# Substitutions in a nanobody against the toxin RelE

The target is the bacterial addiction module toxin RelE.

Target sequence: MHIITRKRLEDFAQAHPDARVSLQHWFTIVRKSDYTSFVELRRTFPSADQVGQFTVFNIGGNKFRLIAAIHYNRKKLYIRHILTHTEYDRGTWRT

Starting nanobody, numbered sequentially along the chain: QVQLQESGGGLVQPGGSLRLSCAASGFTGPSIYDYWVRQAPEKGLEWVSTINVSGGTTYYADSVKGRFTVSRDNAKNTLYLQMNSLKPEDAAQYYCAKEVLVSRHTTKEYRGQGTQVTVSS

Modelled complex:
């Protein structure tokens, strides 16, 4: 998958150093994969959730959430938000 | 009681090799990923390598690709890291870790105590 953009990962890792390892791990896996569907993606990321048109990943166990828009036919993944678990549960990212 | 125990660290010259082991015990469910992270004294924690437990697919940080090999022995529930062509920048405390699925949307990460790798120039 082509990931758009890596800068959001780097910025979040600077602000939250404890996310760096898990974001590097997530980036490498997703970059090397060409998923055709959410069902196929869940074989790699069993905890992933589909919320409307977004896919939500667990990062660092349950500490962070990465929210992406995935265009499976074009093999592109757009990073919309990277949030702490608390920020995610507040739901403001939906608006 | 869940436990991860790393071993195989030590002192090696540049260009040398080491093999790290991580013995896992007390885990009741399958992990999704087993992986290695490292921490150098003046650096934060750095991801090194991952193996996907279900598919056996391996992943490497660019800094170690071609030099390090991650593997598992499922019968022994043991994770390995073969480190070749070691450089001074590889000197760090190496930790093994497991990510385990605990519910449909929730995972938990476990990390061991670490083993020290020193590369003497």
């Amino acid at each position: 998958m082509h990931i758009i953009t890596r800068k959001r990962l780097e910025d979040f890792a600077q602000a939250h150093p404890d996310a760096r390892v898990s974001l590097q791990h997530w980036f490498t896996i997703v970059r090397k994969s060409d998923y055709t569907s959410f069902v196929e993606l869940r074989r790699t990321f069993p905890s992933a959730d589909q919320v409307g048109q977004f896919t939500v990943f667990n990062i660092g166990g349950n500490k962070f959430r990465l929210i992406a828009a995935i265009h499976y036919n074009r093999k592109k993944l757009y990073i919309r938000h990277i949030l702490t678990h608390t920020e995610y549960d507040r739901g403001t990212w939906r608006t | 009681q869940v436990q991860l125990q790393e071993s195989g660290g030590g002192l090696v010259q540049p260009g040398g090799s080491l093999r790290l082991s991580c013995a896992a015990s007390g885990f009741t469910g399958p992990s999704i990923y087993d992986y290695w992270v490292r921490q150098a004294p003046e650096k934060g924690l750095e991801w090194v390598s991952t193996i996907n437990v279900s598919g056996g697919t391996t992943y490497y940080a660019d800094s170690v690709k071609g030099r390090f090999t991650v593997s598992r022995d499922n019968a022994k529930n043991t994770l390995y890291l073969q480190m070749n062509s070691l450089k001074p920048e590889d000197a760090a405390q190496y930790y093994c870790a497991k990510e385990v699925l605990v519910s449909r949307h929730t995972t938990k990460e476990y990390r061991g105590q670490g083993t020290q790798v020193t590369v003497s120039s």

All structures and binding outcomes here are computed rather than measured.

## 1. T107N

Binder T107, in CDR3, rests against target G61 and hydrogen-bonds to its backbone. With T107N, the complex is predicted to hold about as before. The asparagine still touches G61 but bonds to target S47 instead, while binder H105 loses its packing against target D49. One polar contact seems to replace another, and the starting sequence remains the working design.

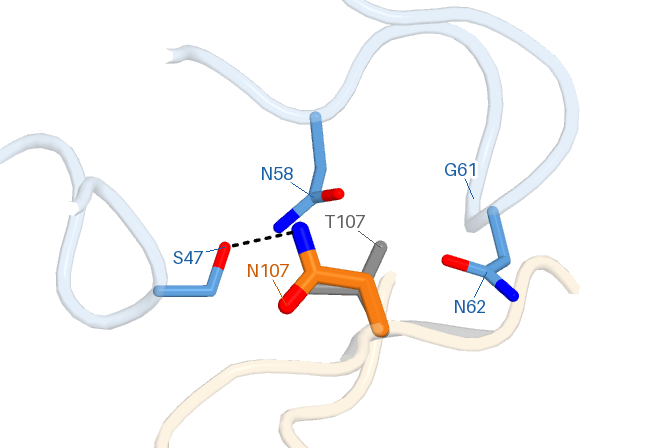
T107N near target S47, N58, G61 and N62, with the old side chain gray, the new one orange and target residues blue. Dashes in these pictures mark polar contacts in a single prediction; the discussion ignores those that don't recur across predictions.

## 2. Y59V

Binder Y59, in CDR2, lies against target I29. If the nanobody carries Y59V, it is expected to bind about as strongly. Valine reaches both T28 and I29 on the target helix, which may make up for the missing ring. Y59 stays.

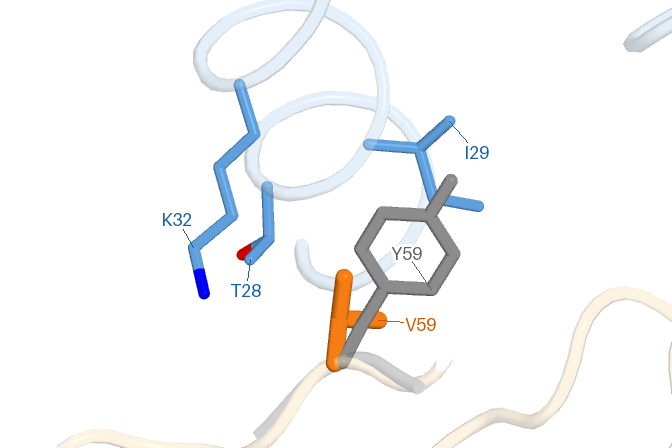
Y59V beside target T28, I29 and K32.

## 3. N52H

Binder N52, in CDR2, only grazes target T44. The predicted change in binding for N52H is an increase. Histidine settles against T44 and hydrogen-bonds to the target backbone at R43 and T44, probably because its ring carries polar atoms farther than asparagine can. This mutant becomes the working design.

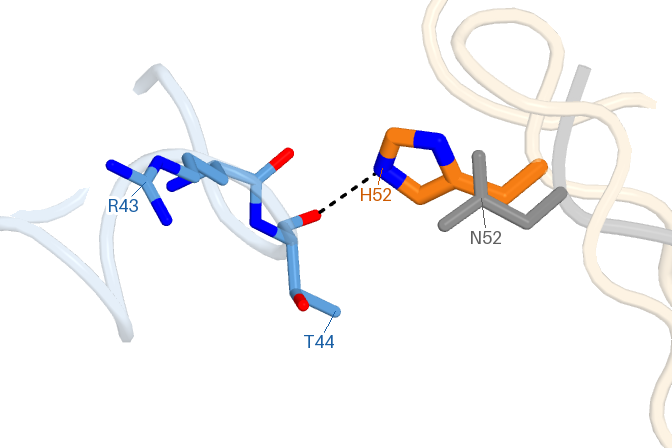
N52H beside target R43 and T44.

## 4. H52D

Binder H52 touches target T44 and bonds to the backbone of R43 and T44. The expectation is that H52D weakens binding. Aspartate loses those bonds and hardly reaches T44. It is shorter and, when charged, cannot donate a hydrogen bond to a carbonyl, which likely explains the loss. H52 is kept.

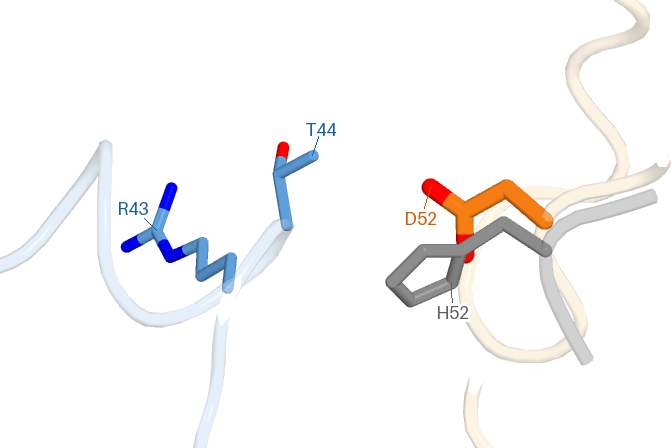
H52D with target R43 and T44.

## 5. I32W

Binder I32, in CDR1, sits against target P46. Between I32W and the working design, the predicted advantage goes to the working design. Tryptophan still meets P46, but the backbone hydrogen bond between binder T107 and target N62 disappears. The bulky ring may shift how the nanobody is seated.

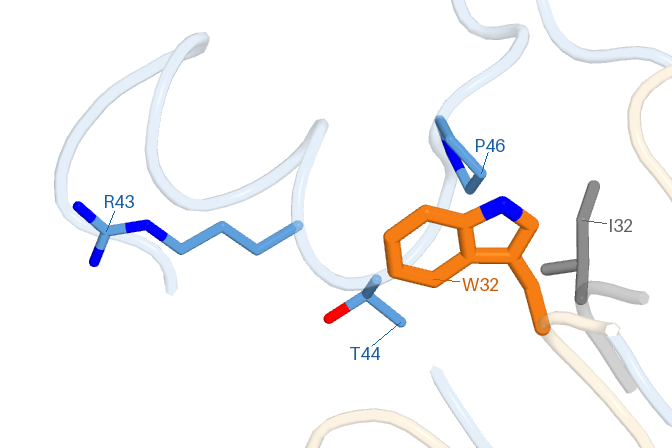
I32W near target R43, T44 and P46.

## 6. T106E

Binder T106, in CDR3, contacts target N62. After T106E, the modelled complex is about as stable as before. Glutamate only brushes target S47, N58 and N62, suggesting that the threonine contact contributes little. The substitution is not adopted.

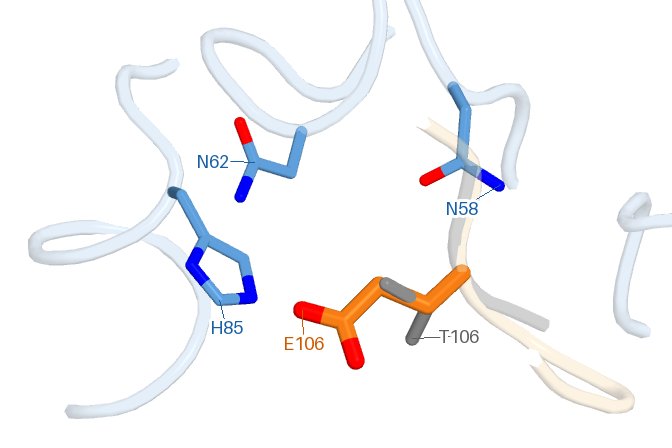
T106E near target N58, N62 and H85.

## 7. Y35L

Binder Y35, in CDR1, makes marginal contact with target V21. Given Y35L, the nanobody is predicted to bind more strongly. Leucine fits against target H25, so a smaller aliphatic side chain appears to suit this helix face better than tyrosine. Y35L joins N52H in the working design.

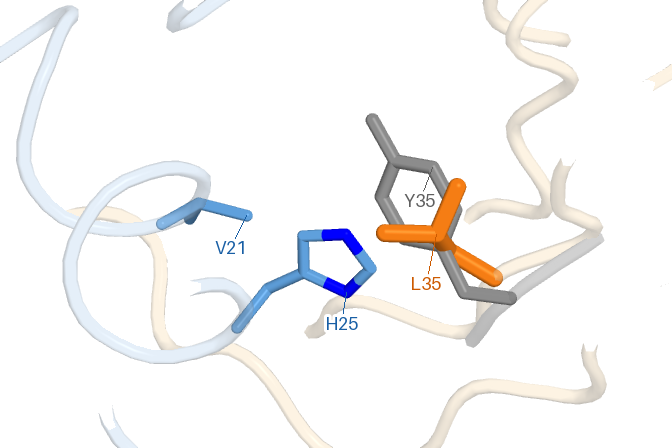
Y35L beside target V21 and H25.

## 8. H105V

Binder H105, in CDR3, hydrogen-bonds to the target backbone at S47 and A48, and both touches and bonds to target D49. Its own backbone bonds to target N58. The computed change in binding for H105V is essentially none. Valine keeps the D49 packing and the N58 bond, and binder R104 gains a salt bridge to D49 that may offset the lost side-chain bonds. H105 stays.

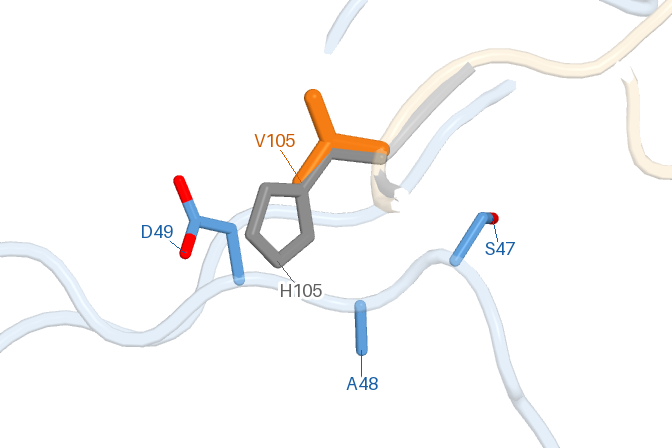
H105V with target S47, A48 and D49.

## 9. T106S

T106S removes a methyl group from the binder residue that leans on target N62. The prediction is that this leaves binding about unchanged. Like glutamate, serine makes only glancing contact with target S47, N58 and N62, again suggesting a tolerant position. The working design keeps T106.

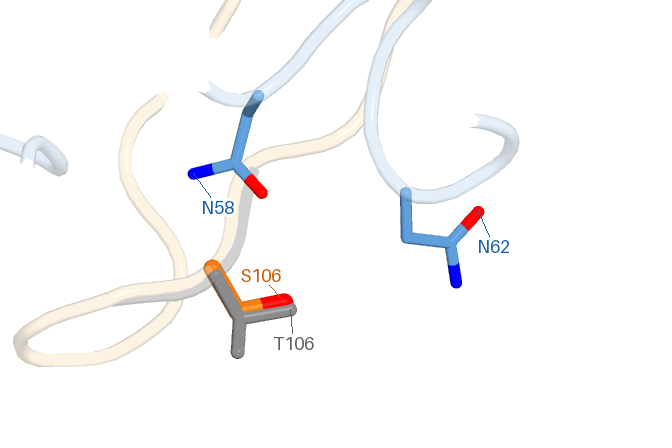
T106S near target N58 and N62.

## 10. I32Y

I32Y replaces the binder isoleucine that touches target P46. In predicted binding, the working design beats this mutant by a wide margin. Tyrosine keeps the P46 contact, but binder H105 loses its bond to target A48, and binder L45 comes against target V21. These scattered changes suggest that accommodating a ring disturbs the wider fit.

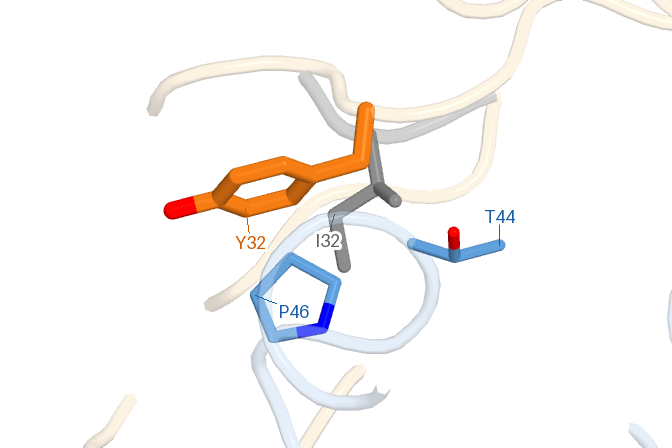
I32Y beside target T44 and P46.

## 11. Y59L

In the current working design, binder Y59 covers target T28 and I29. Owing to Y59L, the modelled complex weakens sharply. Leucine touches only I29, and binder W47 loses its packing with target V21 and Q24, although binder L45 gains contact with V21. Valine, tolerated in an earlier background, reached both T28 and I29, so the trouble may be leucine's shape more than the absence of a ring. Y59 is retained.

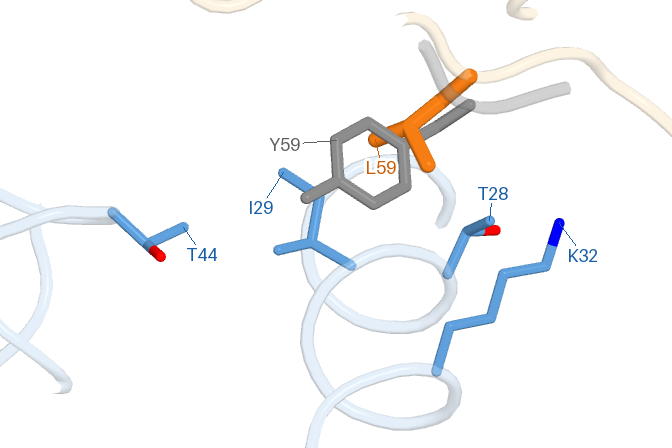
Y59L among target T28, I29, K32 and T44.

## 12. T50N

Binder T50, in CDR2, both touches and hydrogen-bonds to target H25. With T50N, the nanobody is expected to bind far less strongly. Asparagine keeps both interactions, while binder Y33 loses contact with target F45 and binder H105 loses its bond to target D49. The local contacts do not explain so large a drop. T50 stays.

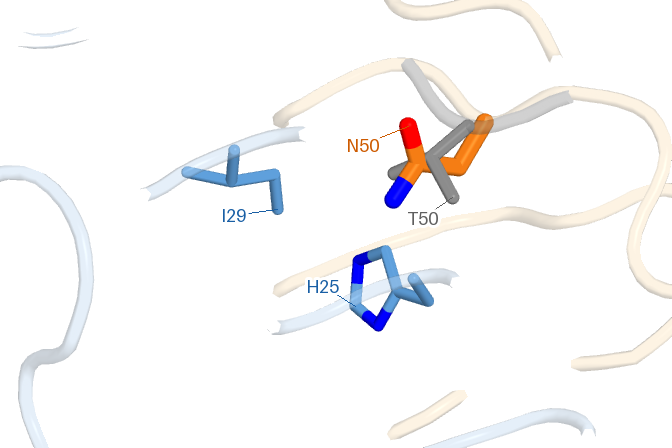
T50N beside target H25 and I29.

## 13. Y33E

Binder Y33, in CDR1, lies against target H25 and F45 and bonds to the backbone of target T44. The predicted change for Y33E is a large decrease in binding. Glutamate scarcely reaches target H25 and I29. In the binder framework, V37 loses target V21 and W47 loses its backbone bond to target Q24. A short, charged side chain probably cannot span the helix and the region around T44 as tyrosine does, and Y33 is kept.

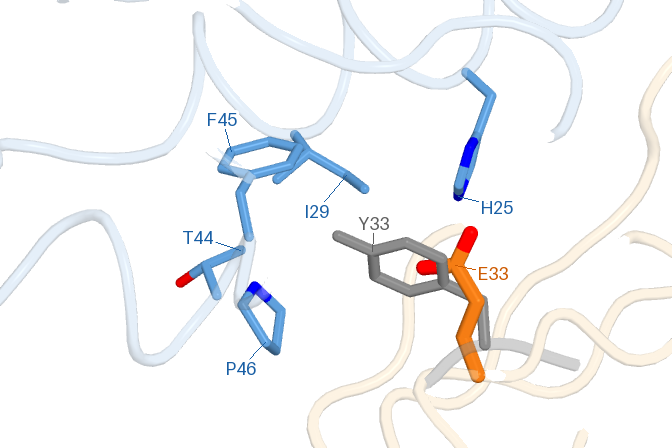
Y33E among target H25, I29, T44, F45 and P46.

## 14. T50I

T50I replaces the binder threonine that contacts and bonds to target H25. The expectation is that it greatly weakens binding. Isoleucine touches H25 without the hydrogen bond. Binder L35 and V37 lose target H25 and V21 respectively, and binder W47 loses its bond to target Q24, though binder L45 gains V21. Since asparagine keeps the H25 bond and also fares badly, threonine's compact shape probably matters. T50 remains.

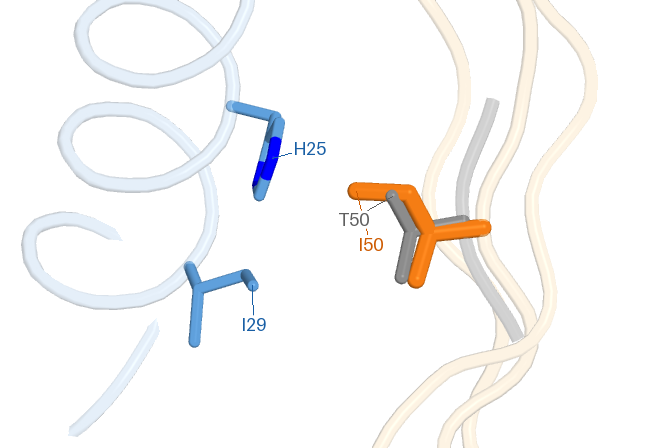
T50I with target H25 and I29.

## 15. I32F

I32F puts phenylalanine where binder I32 meets target P46. Against this mutant, the working design holds a large predicted advantage. The P46 contact survives, but binder Y33 and V37 lose target F45 and V21 respectively, and binder H52 loses its bond to target T44. All three aromatics do worse here, pointing to a poor fit for rings, though size alone cannot explain why tryptophan costs least.

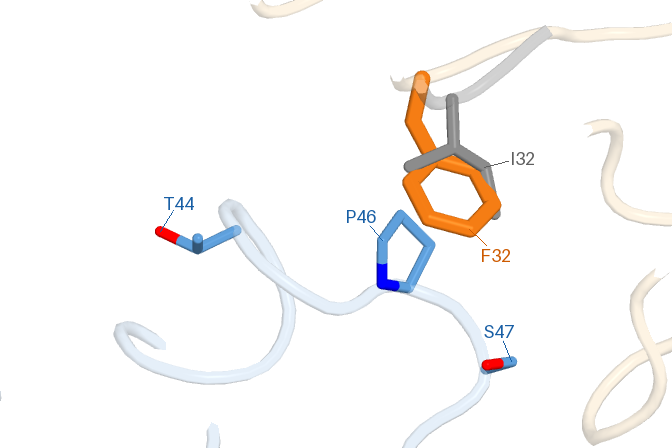
I32F near target T44, P46 and S47.

## 16. H105W

Binder H105 forms hydrogen bonds with target S47, A48, D49 and N58. Owing to H105W, the complex is predicted to weaken. Like valine, tryptophan keeps only the D49 packing and the backbone bond to N58. Here, however, binder R104 gains no salt bridge and lies near target R42, so like-charge repulsion may add to the uncompensated loss. H105 is kept.

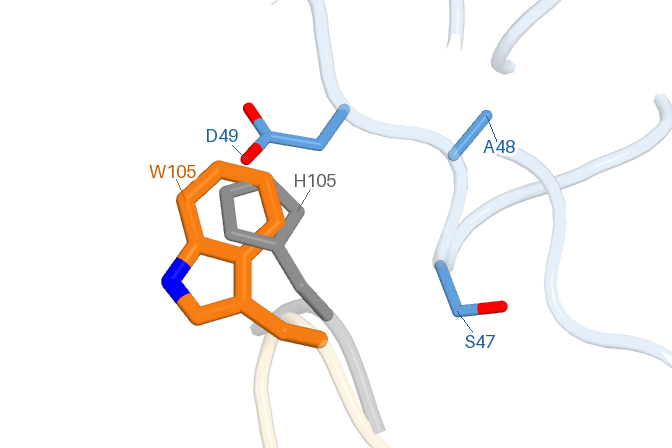
H105W beside target S47, A48 and D49.

## 17. G55S

Binder G55, in CDR2, has no persistent contact with the target. If the nanobody carries G55S, it is predicted to bind more strongly. Serine makes no lasting contact either, and packing is lost between binder Y33 and target F45 and between binder T107 and target G61. The contacts do not explain the gain, though serine might stiffen the loop. G55S is carried forward.

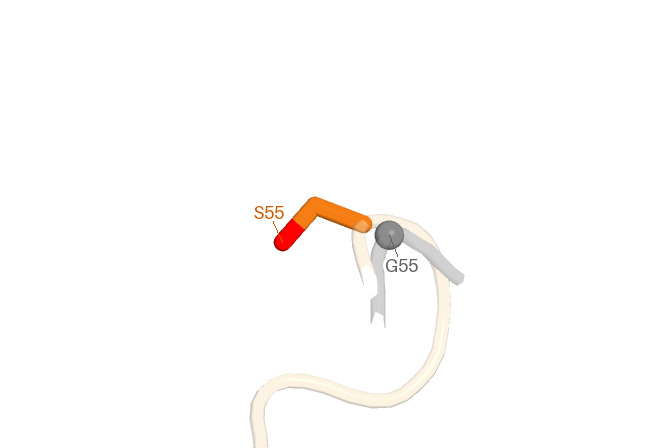
G55S, with no target residue close enough to be drawn.

## The final design and what RelE wants from a binder

The best design carries Y35L/N52H/G55S and is predicted to bind far better than the start, with a confidently modelled interface.

Final sequence: QVQLQESGGGLVQPGGSLRLSCAASGFTGPSIYDLWVRQAPEKGLEWVSTIHVSSGTTYYADSVKGRFTVSRDNAKNTLYLQMNSLKPEDAAQYYCAKEVLVSRHTTKEYRGQGTQVTVSS

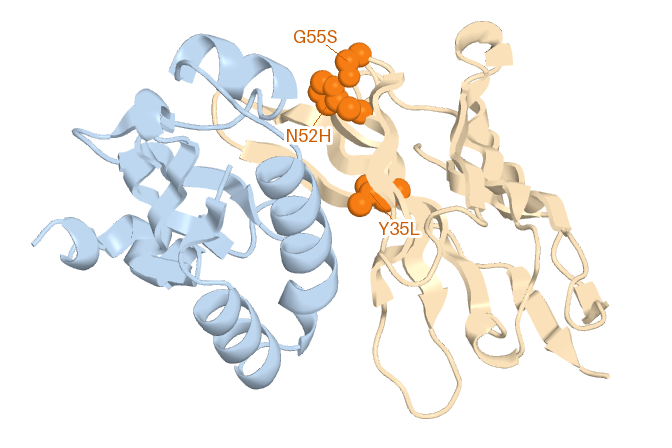
The final complex, with the target pale blue, the binder pale orange and the side chains of Y35L/N52H/G55S as orange spheres.

The predictions favor close, largely nonpolar coverage of the target helix from V21 to K32. Binder Y33, L35, W47 and T50 surround target H25, while binder V37 and Y59 extend the patch and binder D62 forms a salt bridge with target R31. Among the side chains tried on the binder, the preference is for tyrosine at 33, leucine at 35 and compact, hydrogen-bonding threonine at 50. Position 59 accepts tyrosine or, at least in the starting background, valine.

Along target R43 to D49, the predictions favor hydrogen bonds to the backbone, supplied by binder Y33, H52 and H105, together with an aliphatic binder I32 against target P46. Binder positions 106 and 107 tolerate the polar replacements tried, valine is tolerated at 105, and serine is preferred to glycine at 55.

On the binder, the predictions argue against aromatics at 32, acidic residues at 33 and 52, asparagine or isoleucine at 50, leucine at 59 and tryptophan at 105. Several of these keep their local contact while others are lost elsewhere, so the favored side chain is one that also preserves the fit of the whole interface.